# Editing a minibinder against a MIP18 family-like protein

This site on a MIP18 family-like domain-containing protein poses a mixed chemical problem. Nonpolar side chains lie among charged groups and loop backbone, so a binder must cover greasy surface while supplying partners for any polar atoms it buries.

Target sequence: MSFNRQEVIVNRDCPAVTVPYGSPVTIEAGCEAVITQQLGGTYTVMVEGNLYRIEGKDGDALGFEPVEEVKHVHQGPATAESVEEAAWAMLSTCYDPEIPVDIVNLGLVYECKVVPASVPDRFRIEIKMTLTAAGCGMGTMIADEARNKLLNIEGVDEATVDLVWDPPWSREMISEPARLQLGLL

Starting binder: REFSELDELIYRVRRSLYNFYLRMRRRLDEEGDDDDPEARAMRNSVEFKIDLYEEFFDDYEERRRQ

Predicted structure:
């Protein structure tokens, strides 16, 4: 697990969102923060008894180097197959802020469709995924994170994430490795 | 293993999150439509979160008694 309990002092006023509600807040410089999760280029921190998510670009507020966008460059011309492989890899870097499991292993991604554009070696990605129980801003933040990461794949002009509820998500959709990691039978 | 102030702070935060999910479950019980796939998905994930935190609390209490 990338779970650690590193204590830091917040260096500057830092934008964040509450977990799980998703309300935007500013964490004041000088606050003690405990980093409870640092996965997929984002941070989950505990400040004064509350849990917050901080984006990777603001990691300097915690004393880290800001997390740069990761570009994916194909070996050779982009193909539908290489773009799809990259898409699944990018989606696997999007994590639940409370549980150290990515959205692919949580079973939240129902479909990843790569559609050729009219221009050679250019593509559009269409994702169907669902959200966890939060039903609030955190779920849509994760969907937006996924969309933005897909746009960093070489040859991808557009990415859409369509939120669907059928079939309804259930814990049986969690991958076998993730269930073992979480200690589920 | 020794407990620390940090372990107690994390426990309290997780207790707060657990209570949030209990409130969501209560809301779903009162207002949810079992035929609505979105409501069922939300219930399934809320129940999952509740179960995970309950396991954490059981483990925490066992370690604390040792």
């Amino acid at each position: 697990m990338s779970f650690n309990r590193q204590e830091v002092i917040v260096n500057r006023d830092c934008p964040a969102v509450t977990v799980p509600y998703g309300s935007p807040v500013t964490i004041e410089a000088g606050c003690e923060a405990v980093i409870t999760q640092q996965l997929g280029g984002t941070y989950t921190v505990m400040v004064e008894g509350n849990l917050y998510r901080i984006e990777g670009k603001d990691g300097d507020a915690l004393g880290f180097e800001p997390v740069e966008e990761v570009k994916h460059v194909h070996q050779g011309p982009a193909t539908a197959e290489s773009v799809e492989e990259a898409a699944w890899a990018m989606l696997s870097t999007c994590y639940d802020p409370e549980i150290p499991v990515d959205i692919v292993n949580l079973g939240l991604v129902y479909e990843c469709k790569v559609v050729p554009a009219s221009v050679p070696d250019r593509f559009r990605i269409e994702i169907k995924m669902t959200l966890t129980a939060a039903g609030c801003g955190m779920g849509t933040m994760i969907a937006d994170e996924a969309r933005n990461k897909l746009l960093n794949i070489e040859g991808v002009d557009e990415a859409t994430v369509d939120l669907v509820w059928d079939p309804p998500w259930s814990r049986e959709m969690i991958s076998e490795p993730a269930r073992l990691q979480l200690g589920l039978l | 293993r020794e407990f620390s102030e940090l372990d107690e702070l994390i426990y309290r935060v997780r207790r707060s999150l657990y209570n949030f999910y209990l409130r969501m479950r209560r809301r779903l019980d009162e207002e949810g439509d079992d035929d609505d796939p979105e409501a069922r998905a939300m219930r399934n994930s809320v129940e999952f979160k509740i179960d995970l935190y309950e396991e954490f609390f059981d483990d925490y209490e066992e370690r604390r008694r040792q």

The binder has 66 residues and meets the target with two helices. Helix 1 lies against the target's Met46 and Pro20, while helix 2 runs past Trp165, Trp169 and Ile99. Every structure here is computed, and each effect comes from comparing predicted interfaces, with nothing measured. Each step edits the parent sequence, meaning the best design so far.

## Step 1

As a result of Glu38 to Ser and Tyr53 to Leu, predicted affinity falls sharply. Both edits are in helix 2. Ser38 still rests on the target's Trp165, but Leu53 cannot make the tyrosine's hydrogen bond to the target's Glu98. That loss is the likelier cause, though the edits are not separated.

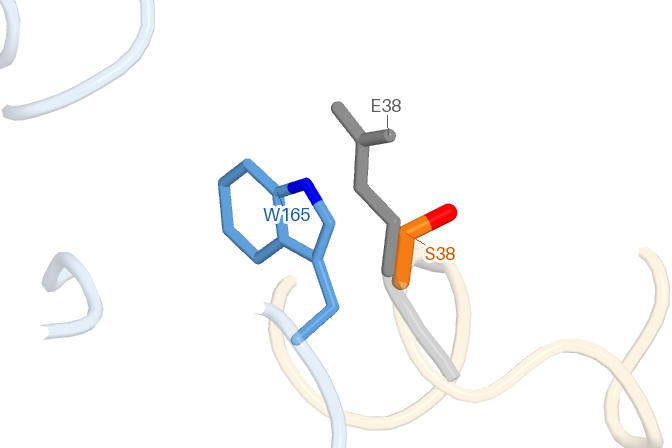
Glu38 to Ser beside the target's Trp165, with the old side chain gray, the new one orange and target residues blue. Dashes in these pictures mark polar contacts in a single prediction; the text follows the consensus of the predictions, so the two can differ.

## Step 2

With Asp7 to Thr and Ala41 to Val, the modelled grip is about as tight as before. In helix 1, Thr7 gives up a salt bridge to the target's Arg5. In helix 2, the larger Val41 touches the target's Trp165 as well as Pro168. The bridge may be dispensable, or the added packing may offset it. The parent stays.

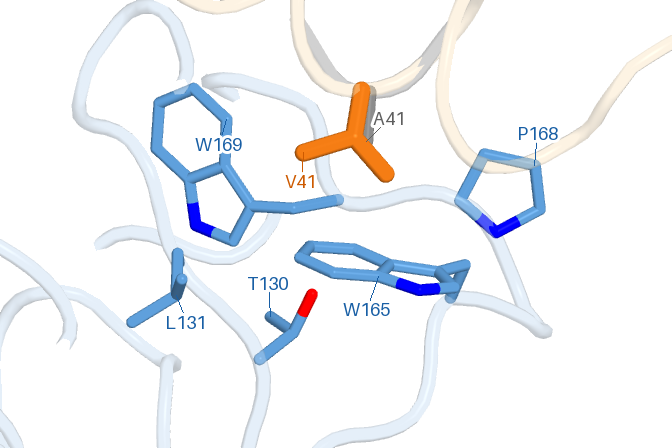
Ala41 to Val near the target's Trp165, Pro168 and Trp169.

## Step 3

Relative to the parent, Asp7 to Trp with Asn44 to Tyr is predicted to disfavor complex formation strongly. The variant has no reliable placement, so its contacts are unknown. The parent's Asn44, in helix 2, hydrogen-bonds to the backbone of the target's Trp169 and lies against Ser170. A bulky ring may not fit there, although Trp7 could also contribute.

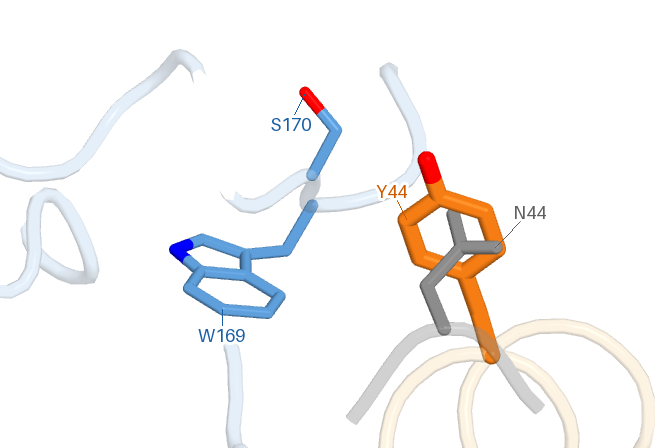
Asn44 to Tyr beside the target's Trp169 and Ser170.

## Step 4

Applying Ile10 to Lys and Glu55 to Gln yields a binder computed to match the parent, which is retained. Lys10 loses the isoleucine's helix 1 packing on the target's Arg5 and Met46. Gln55, in helix 2, turns a glancing contact with the target's Gly183 into a hydrogen bond to its backbone. The changes may cancel, or both may be minor.

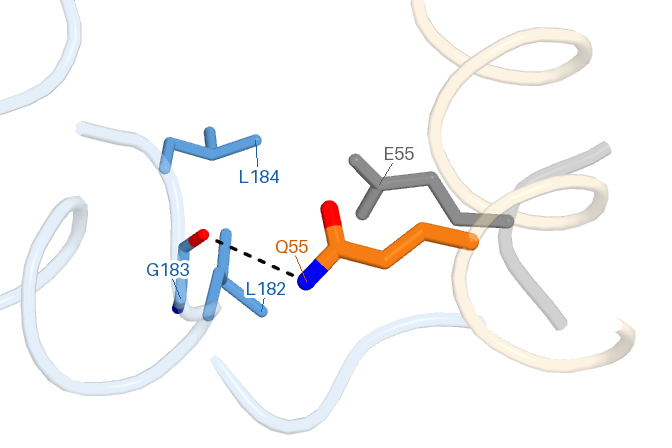
Glu55 to Gln beside the target's Leu182, Gly183 and Leu184.

## Step 5

There is reason to expect that Asp7 to Glu with Tyr53 to Phe makes binding much weaker. Glu7 fails to keep the bridge to the target's Arg5, but step 2 tolerated that loss. Phe53 retains the ring and lacks only the hydroxyl that bonded to the target's Glu98. Together with step 1, this suggests that the hydroxyl matters.

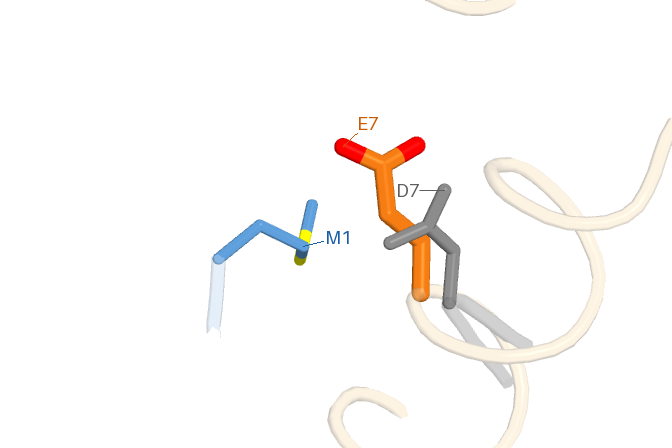
Asp7 to Glu near the target's Met1, with the old binder laid onto the new pose.

## Step 6

Following Ile10 to Leu and Phe48 to Val, predicted affinity decreases. The parent's Phe48, in helix 2, nestles among the target's Ile99, Trp169, Arg171, Ile174 and Leu184. Val48 reaches only Trp169, Leu10 makes no lasting contact, and the binder shifts. Since step 4 tolerated lost packing at position 10, an underfilled pocket is the more plausible explanation.

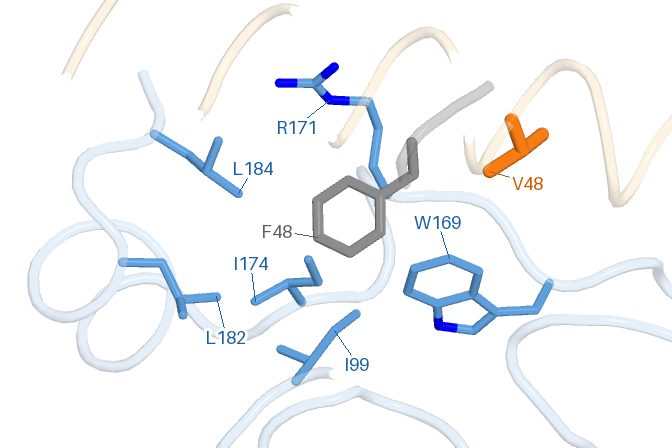
Phe48 to Val among the target's Ile99, Trp169, Arg171, Ile174 and Leu184.

## Step 7

The variant with Leu17 to Arg and Tyr53 to Ala has a predicted grip much like the parent's. Ala53 loses the bond to the target's Glu98, but Arg17 reaches that carboxylate from helix 1 and forms a salt bridge. As the binder shifts, Arg17 also trades packing on the target's Pro20 for Met46, Leu51 and a hydrogen bond to the Val19 backbone. Perhaps Glu98 accepts a replacement partner, which steps 1 and 5 did not supply. Neither edit is kept.

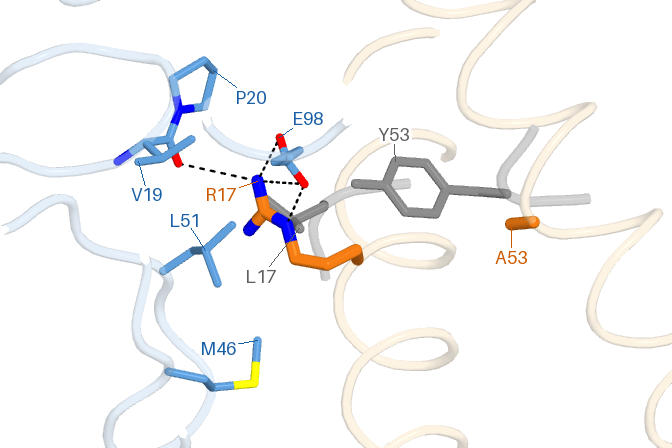
Leu17 to Arg and Tyr53 to Ala with the target's Val19, Pro20, Met46, Leu51 and Glu98.

## Step 8

Compared with the parent, Glu38 to Phe with Glu55 to Gln seems to leave modelled complex formation unaffected. Phe38 lies on the target's Trp165, as glutamate and serine did, so this contact appears undemanding. Gln55 now only brushes the target's Leu182 to Leu184, without the hydrogen bond of step 4. The parent stands.

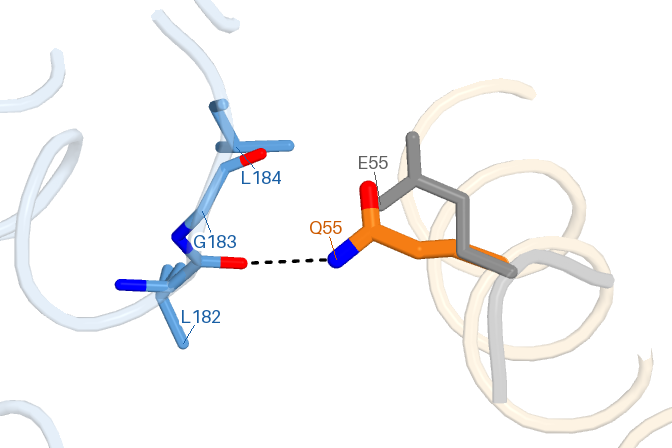
Glu55 to Gln alongside the target's Leu182, Gly183 and Leu184.

## Step 9

Ser45 to Asp and Glu47 to Met, both in helix 2, yield a far looser binder in the prediction. No dependable pose emerges. The parent's Glu47 only grazes the target's Arg171, whereas Ser45 tucks against Thr132, Ala133 and Trp169 and bonds to the Ala133 backbone. Burying a carboxylate in that small space would probably be costly.

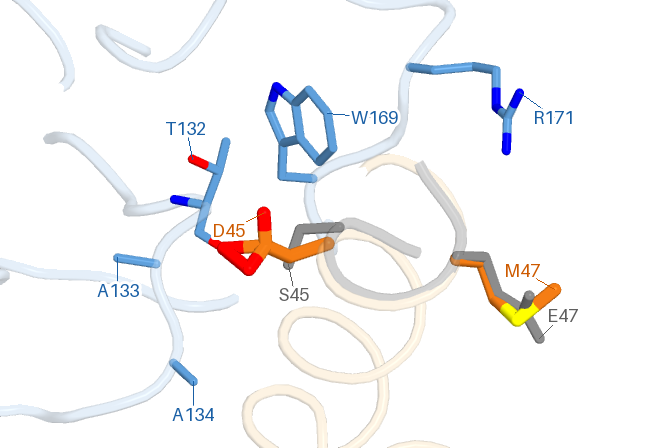
Ser45 to Asp and Glu47 to Met near the target's Thr132, Ala133, Trp169 and Arg171.

## Step 10

Leu9 to Arg with Glu55 to Arg is expected to make binding stronger. Arg9, in helix 1, preserves packing on the target's Met46, presumably through its carbon chain. Arg55 settles on the target's Leu184, where glutamate merely skimmed Gly183. Elsewhere, the binder's Leu17 gains the target's Leu51, and its Glu47 gains a backbone hydrogen bond with the target's Arg171. Neither edit can take sole credit, and both enter the parent sequence.

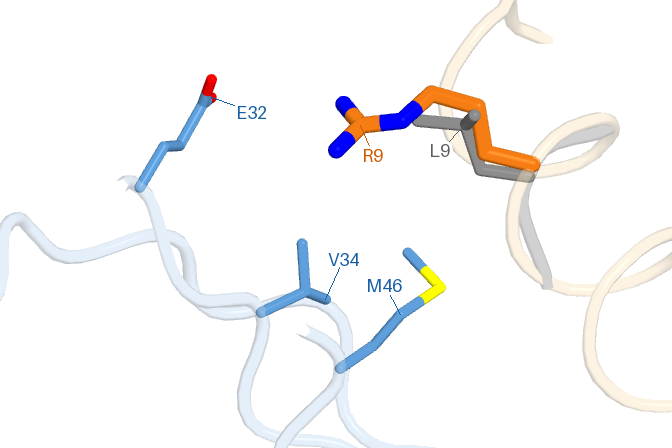
Leu9 to Arg near the target's Glu32, Val34 and Met46.

## Step 11

After Arg14 to Lys and Arg55 to Lys, predicted affinity holds. Lys14, in helix 1, loses contact with the target's Phe3, and Lys55 moves from the target's Leu184 to Gly183. Both preserve the charge, and neither arginine's particular contact appears essential. The parent is unchanged.

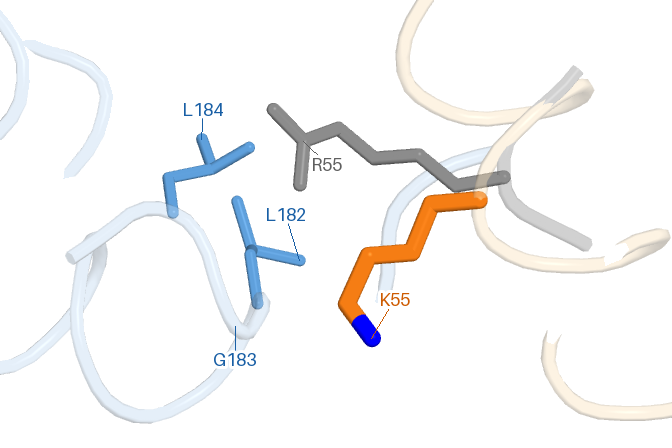
Arg55 to Lys beside the target's Leu182, Gly183 and Leu184.

## Step 12

With Phe48 to Leu and Phe56 to Val, the computed grip is no tighter or looser than before. Leu48 loses the target's Ile99 but keeps Trp169, Arg171, Ile174 and Leu184. At position 56, only a faint contact with the target's Phe3 disappears. Leucine reaches farther than valine, so the pocket seems to need nonpolar bulk more than aromaticity. The parent keeps both phenylalanines.

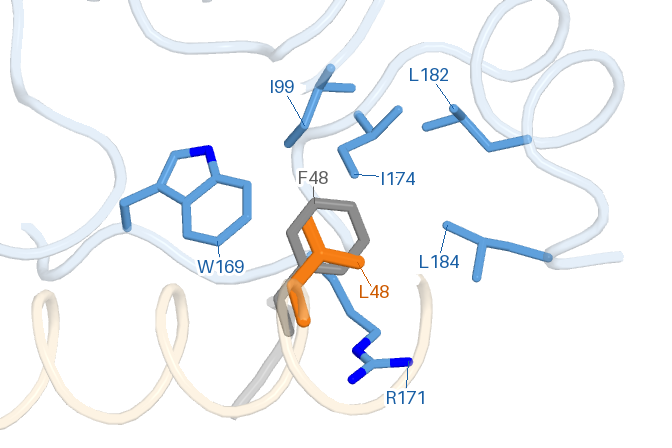
Phe48 to Leu among the target's Ile99, Trp169, Arg171, Ile174 and Leu184.

## Step 13

Relative to the parent, Asn44 to Phe with Leu52 to Gln strongly disfavors the predicted complex. Phe44 touches the target's Pro168 and Trp169 but cannot make asparagine's hydrogen bond. Polar Gln52, in helix 2, leaves the target's Ile99, and the binder shifts. Either loss could be responsible, though the result echoes the aromatic edit at position 44 in step 3.

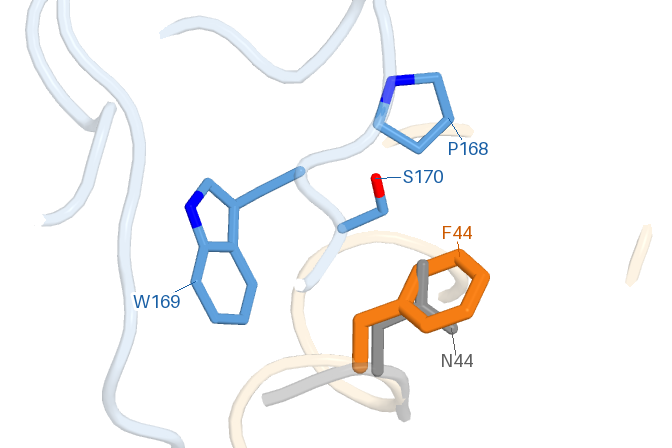
Asn44 to Phe beside the target's Pro168, Trp169 and Ser170.

## Step 14

Applying Ser45 to Asp and Leu52 to Ala yields a binder predicted to be much looser, with no credible placement. In the parent, Ser45 fits against the target's Thr132 and Trp169, and Leu52 covers Ile99. Asp45 is shared with step 9, which adds to the suspicion against it, but shortening Leu52 may also hurt.

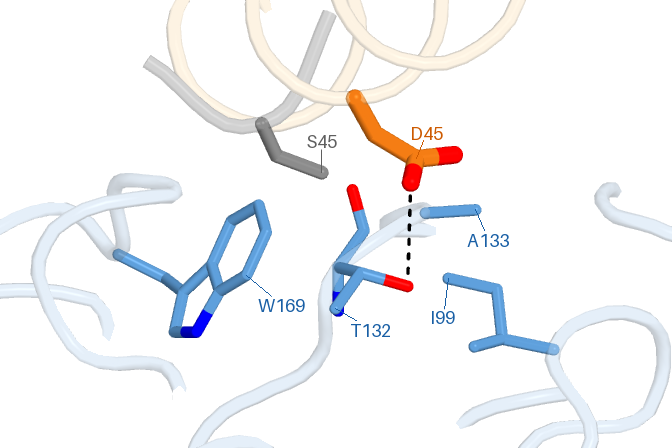
Ser45 to Asp near the target's Ile99, Thr132, Ala133 and Trp169.

## Step 15

There is reason to expect that Arg9 to Phe with Glu47 to Ala makes binding neither stronger nor weaker. Phe9 lies on the target's Val34 as well as Met46, so position 9 seems to accept varied long or bulky side chains. Ala47 retains the hydrogen bond with the target's Arg171, which uses the binder's backbone and needs no glutamate. The parent remains.

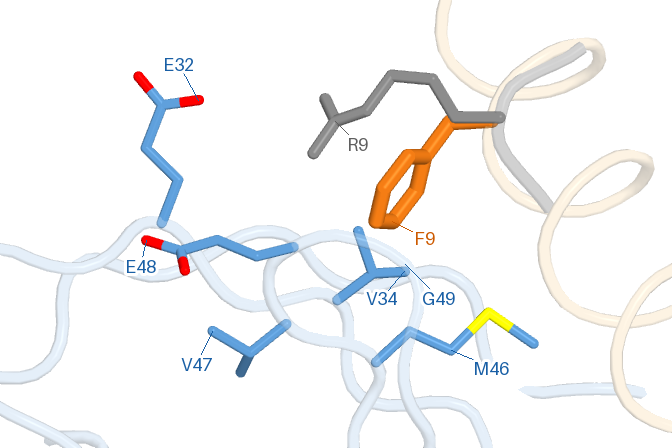
Arg9 to Phe near the target's Glu32, Val34 and Met46.

## Step 16

As a result of Ala41 to Gly and Lys49 to Arg, predicted affinity increases. In helix 2, the parent's Lys49 pairs with the target's Glu98 and lies on Ile99. Arg49 keeps both contacts, bridges to Asp96 and hydrogen-bonds to Thr132, while Gly41 only skims the target's Pro168 and Trp169. Arginine's broad guanidinium group can serve several acceptors at once and plausibly explains the gain, though it is not tested alone. Both edits are carried forward.

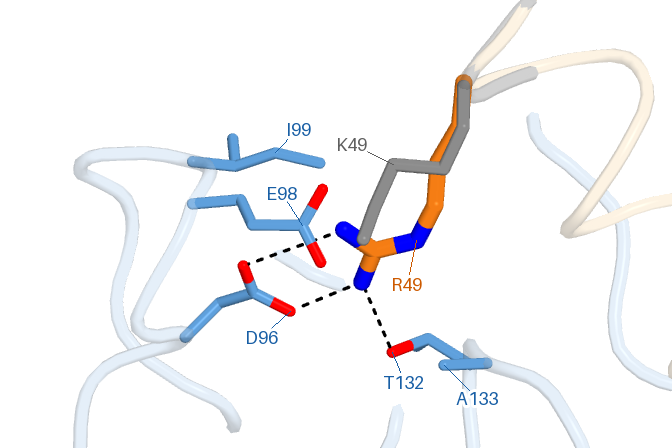
Lys49 to Arg with the target's Asp96, Glu98, Ile99 and Thr132.

## Step 17

With Asp7 to Tyr and Phe48 to Asp, the predicted grip is far looser than before. The model cannot place this variant with confidence. Asp7 hardly touches the target in this parent, while Phe48 fills the largely nonpolar pocket. A short, charged side chain probably suits that pocket poorly, even with the target's Arg171 nearby.

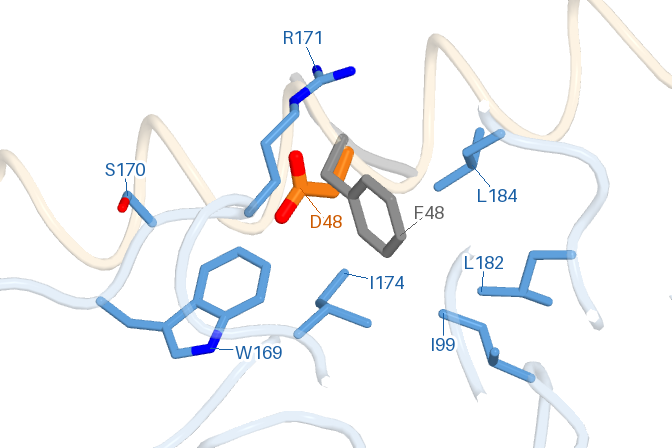
Phe48 to Asp near the target's Ile99, Trp169, Arg171, Ile174 and Leu184, with the variant laid onto the earlier design's pose.

## The resulting design

The best design comes from step 16 and carries Leu9 to Arg, Ala41 to Gly, Lys49 to Arg and Glu55 to Arg. It is predicted to bind far better than the starting binder, with a confidently modelled interface in which Arg9 also forms a salt bridge to the target's Glu32.

Final binder: REFSELDERIYRVRRSLYNFYLRMRRRLDEEGDDDDPEARGMRNSVEFRIDLYERFFDDYEERRRQ

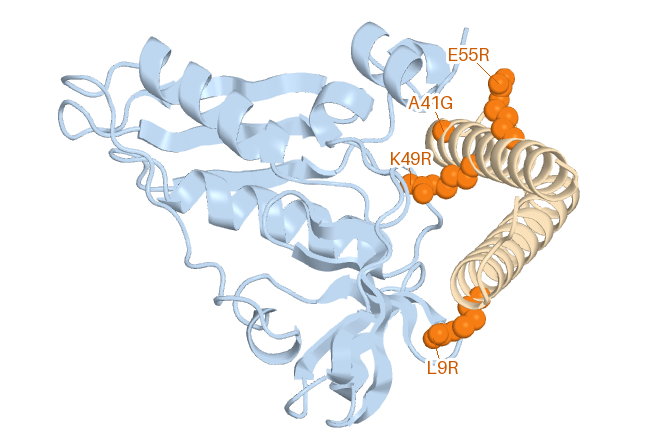
The whole final complex, with the target pale blue, the binder pale orange and side chains that differ from the start as orange spheres.

## What this target wants

Because the edits came in pairs, preferences at single positions are inferences. The predictions favor a binder anchored by helix 2, with Phe or Leu at position 48 in the pocket around the target's Trp169, Ile174 and Leu184, and with Leu52 covering the target's Ile99. They favor compact polar residues, Asn44 and Ser45, against the target's loop backbone at Trp169 and at Thr132 and Ala133.

The target's acidic Asp96 and Glu98 appear to want hydrogen-bond donors, supplied by the binder's Arg49 and Tyr53, with Arg17 a possible substitute for the tyrosine. Arginines at binder positions 9 and 55 accompany a predicted gain, although Phe9 and Lys55 are tolerated. Helix 1 adds nonpolar packing through Leu6, Val13, Leu17 and Phe20, and binder positions 38 and 47 look permissive.

The predictions argue against aromatic rings at binder position 44, aspartate at 45, short or charged side chains at 48, small or polar ones at 52, and removing the Tyr53 hydroxyl without giving the target's Glu98 another partner.